The target is the polynucleotide kinase PNKP phosphatase domain-containing protein from Thermoprotei.

Target sequence: MLAACFDIDGVLIDNTIRLKKCLEIVGVKAIEELSGESKSLFWKLFLSERFLSLDRPRPLGISYVYRAVNKGYKVVIVTGRPERLREATINQLNEFRISFDEIYFRRDNDFRKDFVVKPEIIRMLTYKYDFKEFHDDEEEILRRIAHFIKNAEFYHHKPNKVVLLNNLLQWSE

Starting binder, a 66-residue minibinder: NEEEYAEIIAFLLYAIYLALSAEGGNRPRRRRLQRQFARAIEAYEEGNEPEAIAELQQLLREFRRD

Backbone model:
């Protein structure tokens, strides 16, 4: 099945209000300032249901979902959010009228970085899907996927624009 | 200017999306919007940013009329 793969946070959903709220609660101004107990508390809050209602839809990223549907692609979501947020996340996507065919989450007990977890999930899905597009706000994740998928477009989502990563074909030498 | 075009398109998509959210459960209008957003982004990716902007501006004007 031909498919397009989308991240949630920073692609389909703007989580900047949730981010700022959680940073405020733990008493720092930026993620880089997190350490020790404040880092643990931040991630507990940020990856909880408590503040998901602060999120906004991101119509720029959502427009690429509509584009993928028009191409006849299945819409597959692969998120670094933990499995325990499945119900709340699906409710949020439905509230924002974001259509998808399947959604995959990080396991609750998997604390590895997103650039390890997401490519691992995507690699396992290649037996089911022929991925033609990848959409993520972290360039390192796209670089990792490009090592094992050669015939797809890689879209890097920034706050107010989306960049097709043509020059990063050099990654695969 | 490609960066200026991208920011204008992002702004227009956001403004239209908010206007539609205020209308509630009009499913046929949402499906038409989805196709129009898809066309606009396709034009942007094909390098026809002025066409993308013009389509979105016309769509936004539609919401300004009763």
């Amino acid at each position: 099945m031909l498919a397009a793969c989308f991240d949630i946070d920073g692609v389909l959903i703007d989580n900047t209000i949730r981010l700022k709220k959680c940073l405020e609660i733990v008493g720092v101004k930026a993620i880089e300032e997190l350490s020790g107990e404040s880092k643990s508390l931040f991630w507990k809050l940020f990856l909880s249901e408590r503040f998901l209602s602060l999120d906004r839809p991101r119509p720029l990223g959502i427009s690429y979902v509509y584009r993928a549907v028009n191409k006849g692609y299945k819409v597959v979501i692969v998120t670094g959010r933990p499995e325990r947020l499945r119900e709340a996340t699906i409710n949020q996507l439905n509230e924002f009228r974001i259509s998808f065919d399947e959604i995959y989450f990080r396991r609750d007990n998997d604390f590895r970085k997103d650039f390890v977890v997401k490519p691992e999930i995507i690699r396992m899905l290649t037996y089911k899907y022929d991925f033609k597009e990848f959409h993520d706000d972290e360039e390192e994740i796209l670089r990792r996927i490009a090592h094992f998928i050669k015939n797809a477009e890689f879209y890097h989502h920034k706050p107010n624009k989306v960049v097709l990563l043509n020059n990063l074909l050099q990654w695969s030498e | 200017n490609e960066e200026e075009y991208a920011e204008i398109i992002a702004f227009l998509l956001y403004a239209i999306y908010l206007a539609l959210s205020a209308e509630g459960g009009n499913r046929p209008r949402r499906r038409r919007l989805q196709r129009q957003f898809a066309r606009a982004i396709e034009a942007y990716e094909e390098g026809n940013e002025p066409e993308a902007i013009a389509e979105l501006q016309q769509l936004l004007r539609e919401f300004r009329r009763d």

All structures and binding effects described here, however plausible, were computed rather than measured.

## Trial 1: Positions 34, 37 and 42

Together, Q34I, F37L and E42D far outperformed the starting design in silico and were carried forward. All three sat on the binder's second helix and kept their target partners: Ile34 lay against Tyr66, Leu37 against Ser63 and Tyr66, and Asp42 formed a salt bridge with Arg67. Binder Leu20 also reached Tyr66, and binder Arg30 no longer sat near the like charge of target Arg97. A more hydrophobic surround for the Tyr66 ring and less repulsion may both have helped, though no edit could be credited alone.

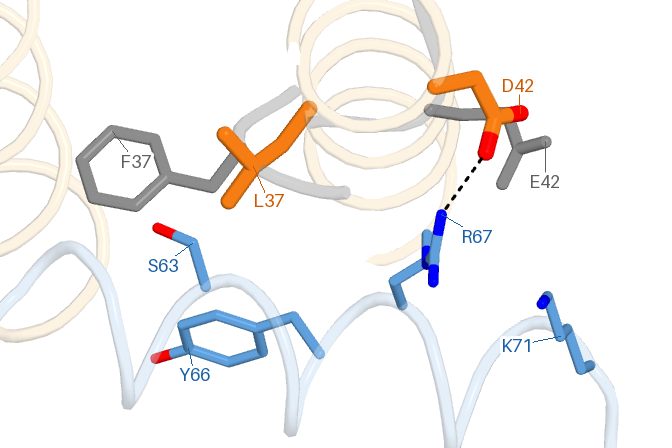
F37L and E42D beside target Ser63, Tyr66, Arg67 and Lys71, with old side chains in gray, new ones in orange and target residues in blue. Dashes in these pictures mark polar contacts in a single prediction; the discussion ignores those that don't recur across predictions.

## Trial 2: Positions 13 and 20

L13V with L20Q, both on the first helix, scored below the best design so far and was dropped. Leu13 had touched target Leu60, whereas Val13 met Pro59, Ile62, Ser63 and Tyr66. The polar Gln20 left Tyr66 for Arg97, and binder Tyr14 and Tyr17 lost their hold on target Pro59. The helix appeared to have shifted into a less favorable position.

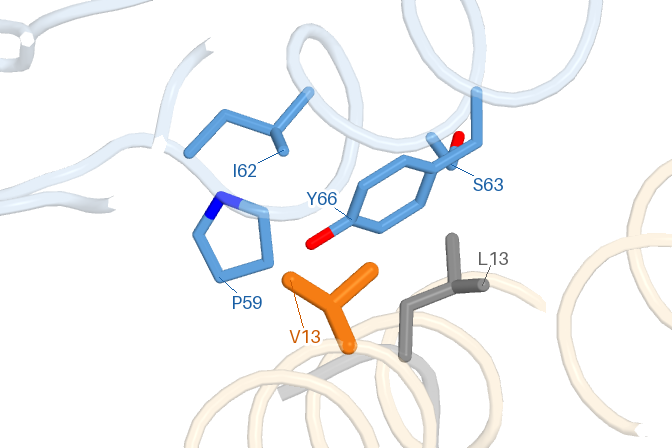
L13V near target Pro59, Ile62, Ser63 and Tyr66, with the old binder laid onto the new pose.

## Trial 3: Positions 13 and 35

L13I and R35E were predicted to weaken binding greatly and were not kept. Ile13 retained target Leu60 and added Pro59, while position 35 only grazed target Asn70 with either charge. The losses lay elsewhere: binder Leu20 left target Tyr66, and binder Tyr44 lost its hydrogen bond to the backbone of target Val162. Binder Arg30 also returned to the vicinity of target Arg97. Isoleucine branches closer to the backbone than leucine, which may have disturbed how the binder sat.

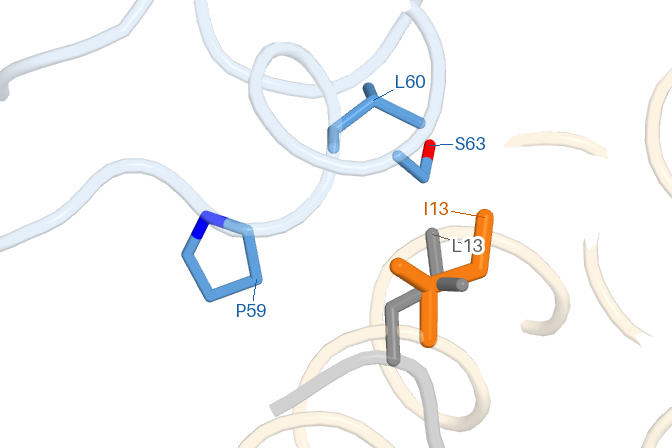
L13I beside target Pro59, Leu60 and Ser63.

## Trial 4: Positions 42 and 44

The variant carrying D42S and Y44F scored far below the best design so far and was discarded. Its placement on the target was too uncertain to read contacts from. Serine lacked the charge that had paired Asp42 with target Arg67, and phenylalanine lacked the hydroxyl with which Tyr44 could bond to the backbone of target Val162. Either loss might have removed an anchor.

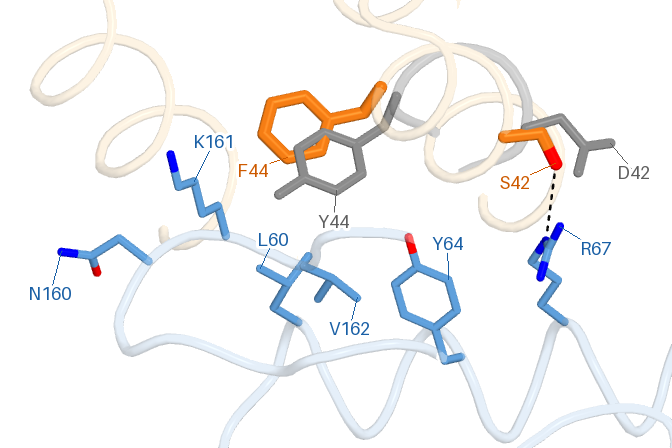
Y44F and D42S with target Leu60, Tyr64, Arg67, Asn160, Lys161 and Val162.

## Trial 5: Positions 13 and 38

Combining L13I with A38D underperformed by a wide margin in silico, and both were left behind. No reliable binding geometry emerged. Ala38 had sat against target Arg67 and Asn70, where a larger, charged side chain might have been hard to accommodate despite the nearby positive charge. However, L13I had already figured in one large loss, so the aspartate's share was unclear.

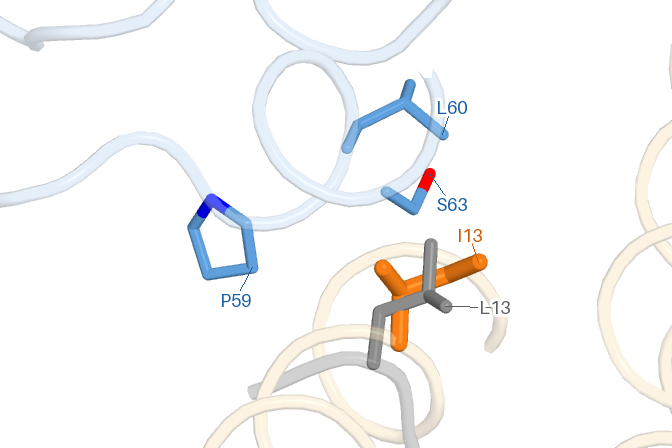
L13I near target Pro59, Leu60 and Ser63.

## Trial 6: Positions 41 and 45

I41L and E45D were predicted to strengthen binding, and the variant became the best design so far. Leu41 met the same target residues as the isoleucine had: Ser63, Tyr64 and Arg67. Asp45 kept the glutamate's salt bridge with target Arg67 and hydrogen bond with Tyr155, added a hydrogen bond to Tyr64, and no longer lay close to the negative Glu153. The shorter acid seemed to fit this polar site better, although the leucine may also have contributed.

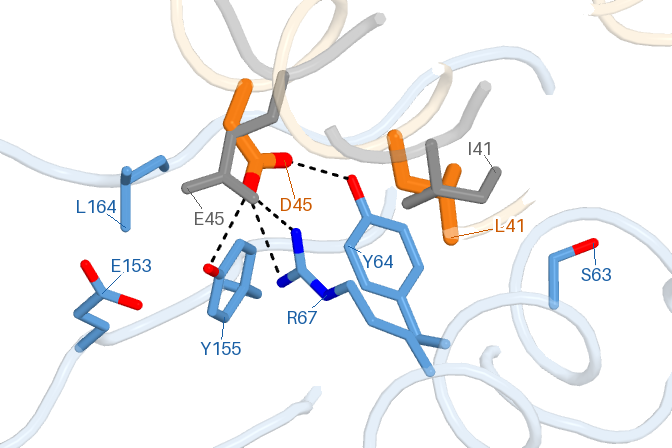
E45D and I41L among target Ser63, Tyr64, Arg67, Glu153, Tyr155 and Leu164.

## Trial 7: Positions 13 and 38

With L13V and A38L, the binder scored far below the best design so far, so neither edit was retained. The complex could not be modelled with confidence. Valine shortened the side chain that had reached target Leu60, while leucine added bulk where Ala38 had rested against target Arg67. A gap at one site or crowding at the other was plausible.

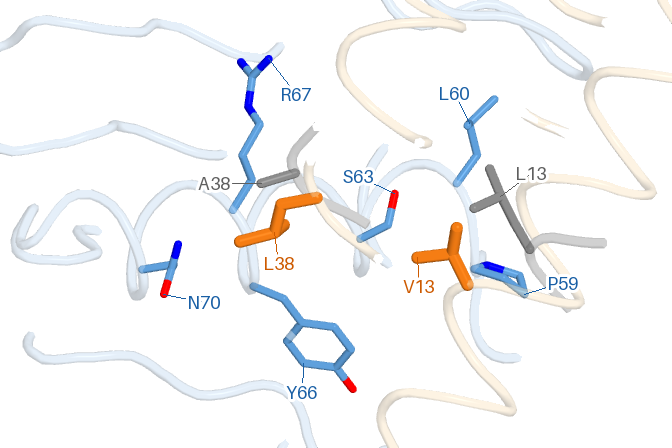
A38L and L13V with target Pro59, Leu60, Ser63, Tyr66, Arg67 and Asn70.

## Trial 8: Positions 6, 43 and 59

A6Q, A43V and L59I left predicted binding about the same and were not adopted. Ala6, on the first helix, had only brushed target Asn160, and the longer Gln6 reached Lys161 without evident benefit. Binder positions 43 and 59, on the second and third helices, stayed clear of the target, which probably explained their tolerance.

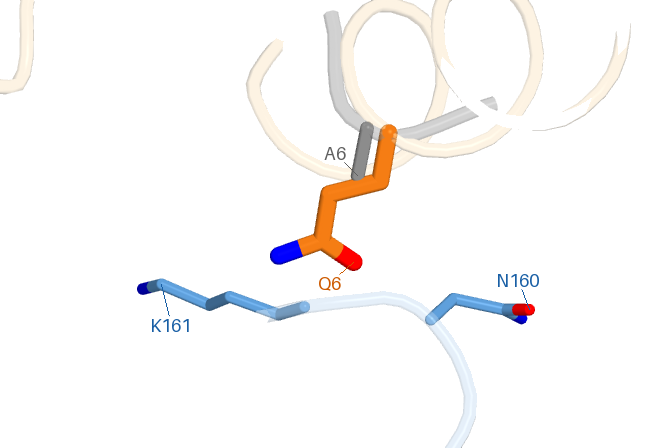
A6Q beside target Asn160 and Lys161.

## Trial 9: Positions 21 and 24

S21I plus G24E outperformed the best design so far in silico and replaced it. Ser21, on the first helix, had made only glancing contact with target Tyr66 and Arg97, and Gly24, in the following loop, had no lasting contact. Now Ile21 lay against Arg97, while Glu24 touched it and formed a salt bridge. Arginine offers both a hydrocarbon stem and a charged tip, so a hydrophobic residue and an acid probably suited it as a pair.

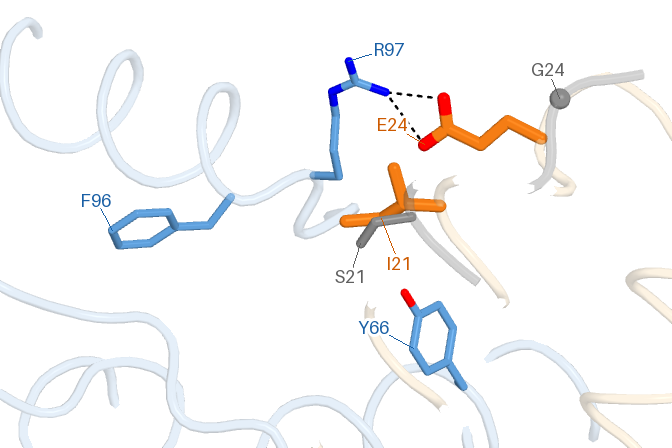
S21I and G24E near target Tyr66, Phe96 and Arg97.

## Trial 10: Positions 20 and 35

The pair L20A and R35Y scored about level with the best design so far, which stayed in place. Ala20 still touched target Tyr66, suggesting that leucine's full length was not needed there. Tyr35, like the arginine before it, only skimmed target Asn70.

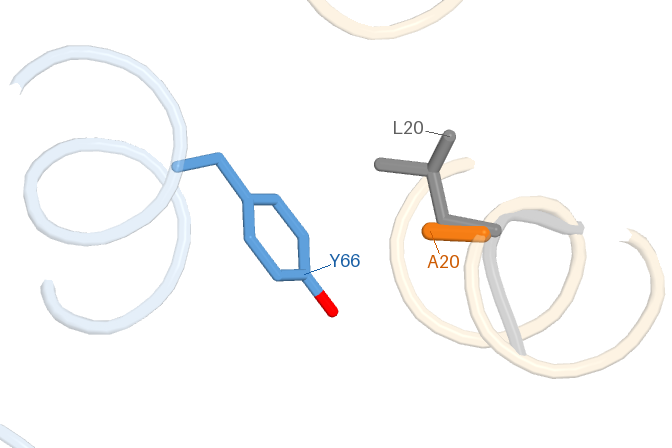
L20A beside target Tyr66.

## Trial 11: Positions 13 and 24

L13W and E24V brought a large predicted weakening of binding and were rejected. Trp13 kept the leucine's contacts with target Pro59 and Leu60 and added Ser63, but Val24 lost both the contact and the salt bridge with target Arg97. The missing charge pair was a likely cost, and the bulky indole may have been another.

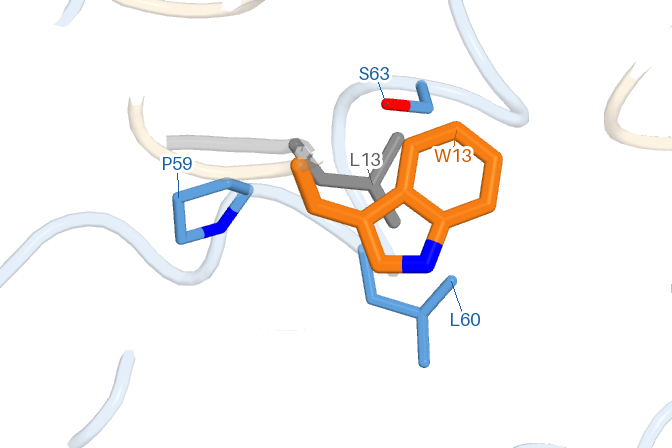
L13W with target Pro59, Leu60 and Ser63.

## Trial 12: Positions 14 and 37

When Y14T and L37F were made together, the binder greatly underperformed the best design so far in silico, and the edits were dropped. Thr14 still touched target Pro59, and Phe37 still met Ser63 and Tyr66, so the contacts did not explain the loss. The return to phenylalanine reversed one edit from trial 1, hinting that leucine fitted better, but threonine's small size and lower helix propensity could also have mattered.

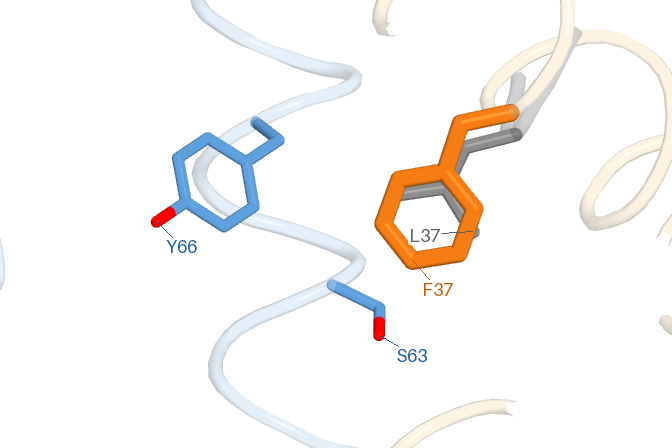
L37F against target Ser63 and Tyr66.

## Trial 13: Positions 14 and 45

Y14M with D45N made no clear difference to predicted binding and was not carried forward. Met14 took over the tyrosine's contact with target Pro59, so an aromatic ring seemed optional. Asn45 gave up the salt bridge with target Arg67 but preserved the hydrogen bonds to Tyr64 and Tyr155, suggesting that these mattered more than the charge.

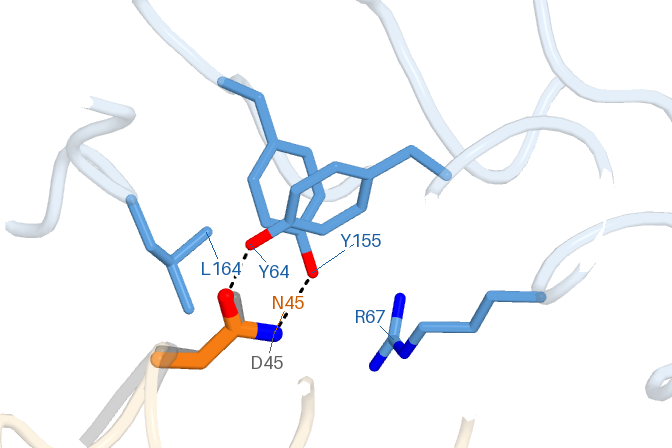
D45N among target Tyr64, Arg67, Tyr155 and Leu164.

## Trial 14: Positions 44 and 45

Y44E and D45V scored below the best design so far and were set aside. Glu44 formed a hydrogen bond with target Tyr64 but lost the tyrosine's contact and backbone hydrogen bond with Val162. Val45 touched target Tyr64 and Leu164, yet its nonpolar side chain could not replace the aspartate's hydrogen bonds or salt bridge. The new contacts apparently fell short of compensating.

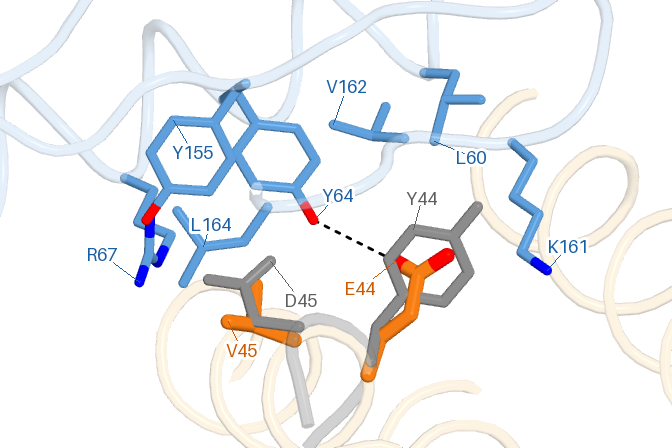
D45V and Y44E with target Leu60, Tyr64, Arg67, Tyr155, Lys161, Val162 and Leu164.

## Trial 15: Positions 20 and 37

L20F paired with L37S was predicted to weaken binding and was not kept. Phe20 maintained the contact with target Tyr66, but the small, polar Ser37 no longer reached Ser63 or Tyr66. Binder Tyr44 also lay less snugly against target Val162. Lost hydrophobic contact at position 37 was the simplest explanation, though the larger residue at 20 was not tested alone.

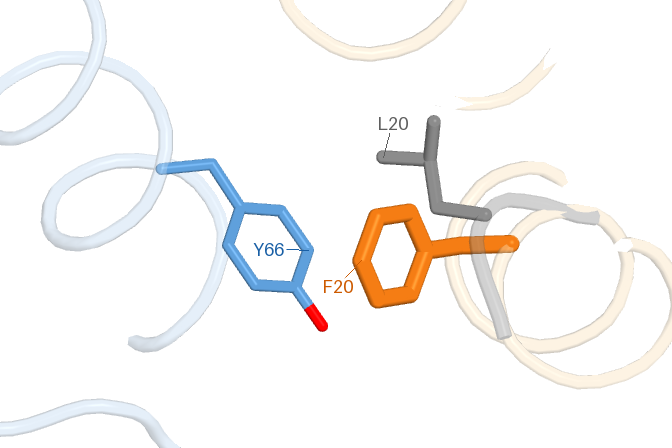
L20F beside target Tyr66.

## Trial 16: Positions 21 and 34

A binder with I21Y and I34S scored far below the best design so far and was discarded. Tyr21 stayed against target Arg97 and added a hydrogen bond to the backbone of Glu95. Ser34, however, kept only a faint contact with target Tyr66, where isoleucine had covered both Tyr66 and Asn70. As in trial 15, the loss may have come from replacing a hydrophobic neighbor of that ring with serine.

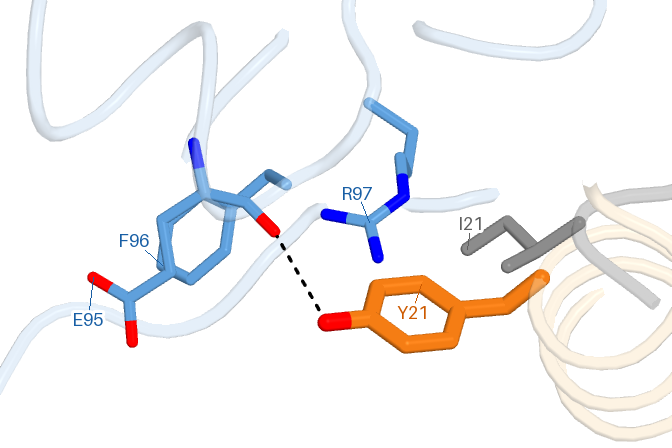
I21Y near target Glu95, Phe96 and Arg97.

## Trial 17: Positions 21 and 42

I21K and D42W underperformed heavily in silico, leaving the best design so far unchanged. The prediction gave no dependable arrangement of the two proteins. Lysine put a positive charge where Ile21 had met target Arg97, and tryptophan replaced the acid that had paired with target Arg67. Repulsion, a lost salt bridge or crowding could each have contributed.

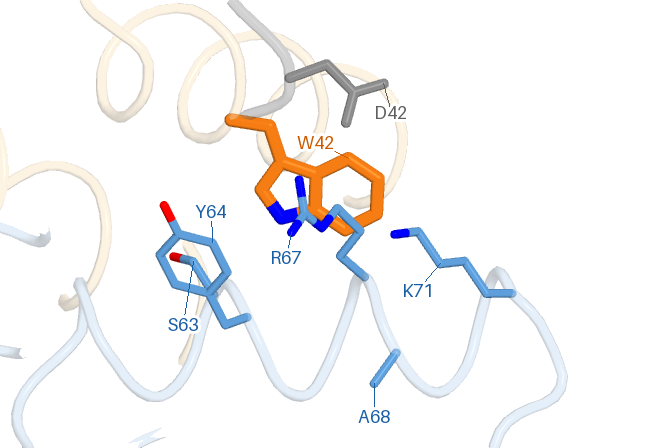
D42W near target Ser63, Tyr64, Arg67, Ala68 and Lys71, with the variant laid onto the earlier design's pose.

## Trial 18: Positions 38 and 44

A38V and Y44G were predicted to weaken binding sharply and were dropped. Val38 kept target Arg67 and added Asn70, but binder Ile34 lost contact with target Tyr66. Gly44 had no side chain to touch or bond with target Val162, and glycine tends to destabilize helices. Both the vacated site and the extra bulk at position 38 may have hurt.

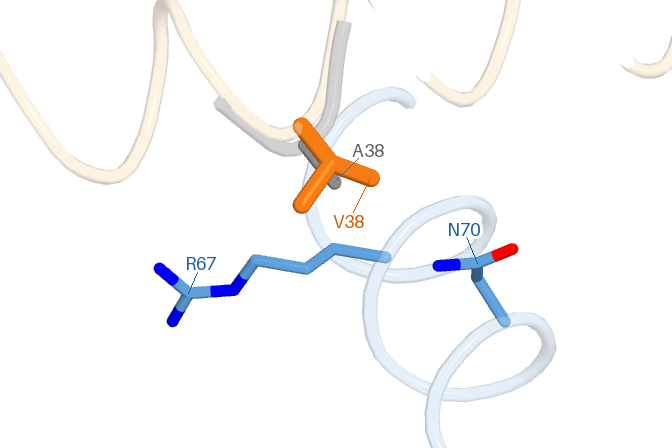
A38V beside target Arg67 and Asn70.

## The resulting design

The overall best came from trial 9 and carried S21I, G24E, Q34I, F37L, I41L, E42D and E45D. It scored far above the starting design, with a confidently predicted interface.

Final sequence: NEEEYAEIIAFLLYAIYLALIAEEGNRPRRRRLIRQLARALDAYDEGNEPEAIAELQQLLREFRRD

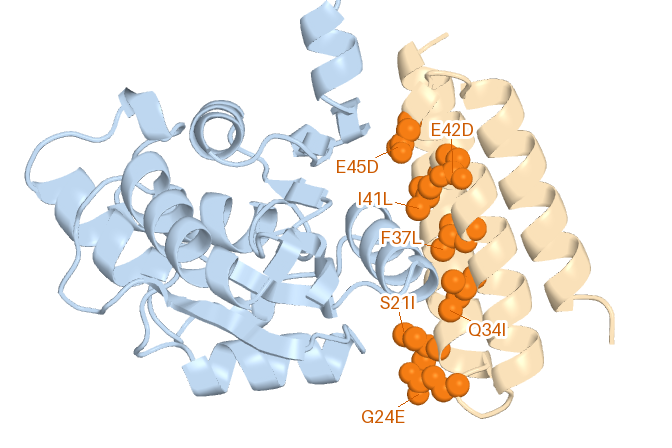
The whole final complex, with the target in pale blue, the binder in pale orange and side chains that differ from the start as orange spheres.

## What the target wants from a binder

The predictions favored aliphatic side chains along the target helix bearing Ser63, Tyr64 and Tyr66, supplied by binder Ile34, Leu37 and Leu41. On the binder's first helix, they favored Leu13 against target Pro59 and Leu60. Binder Tyr17, never edited, touched target Pro57, Pro59 and Ile62 and bonded to the backbone of Phe96. Binder position 14 tolerated methionine, and position 20 tolerated alanine.

Around this hydrophobic center, the predictions favored acids facing the target's arginines: Asp42 at Arg67, and Glu24, supported by Ile21, at Arg97. Binder Tyr44 was preferred at target Val162, and a short hydrogen-bonding residue, aspartate or asparagine, at position 45 between target Tyr64 and Tyr155.

The predictions argued against replacing binder Leu13, Asp42 or Tyr44, enlarging Ala38, putting serine at 34 or 37, or bringing positive charge near target Arg97. Because every trial combined edits, these preferences rested on patterns across variants rather than on isolated substitutions.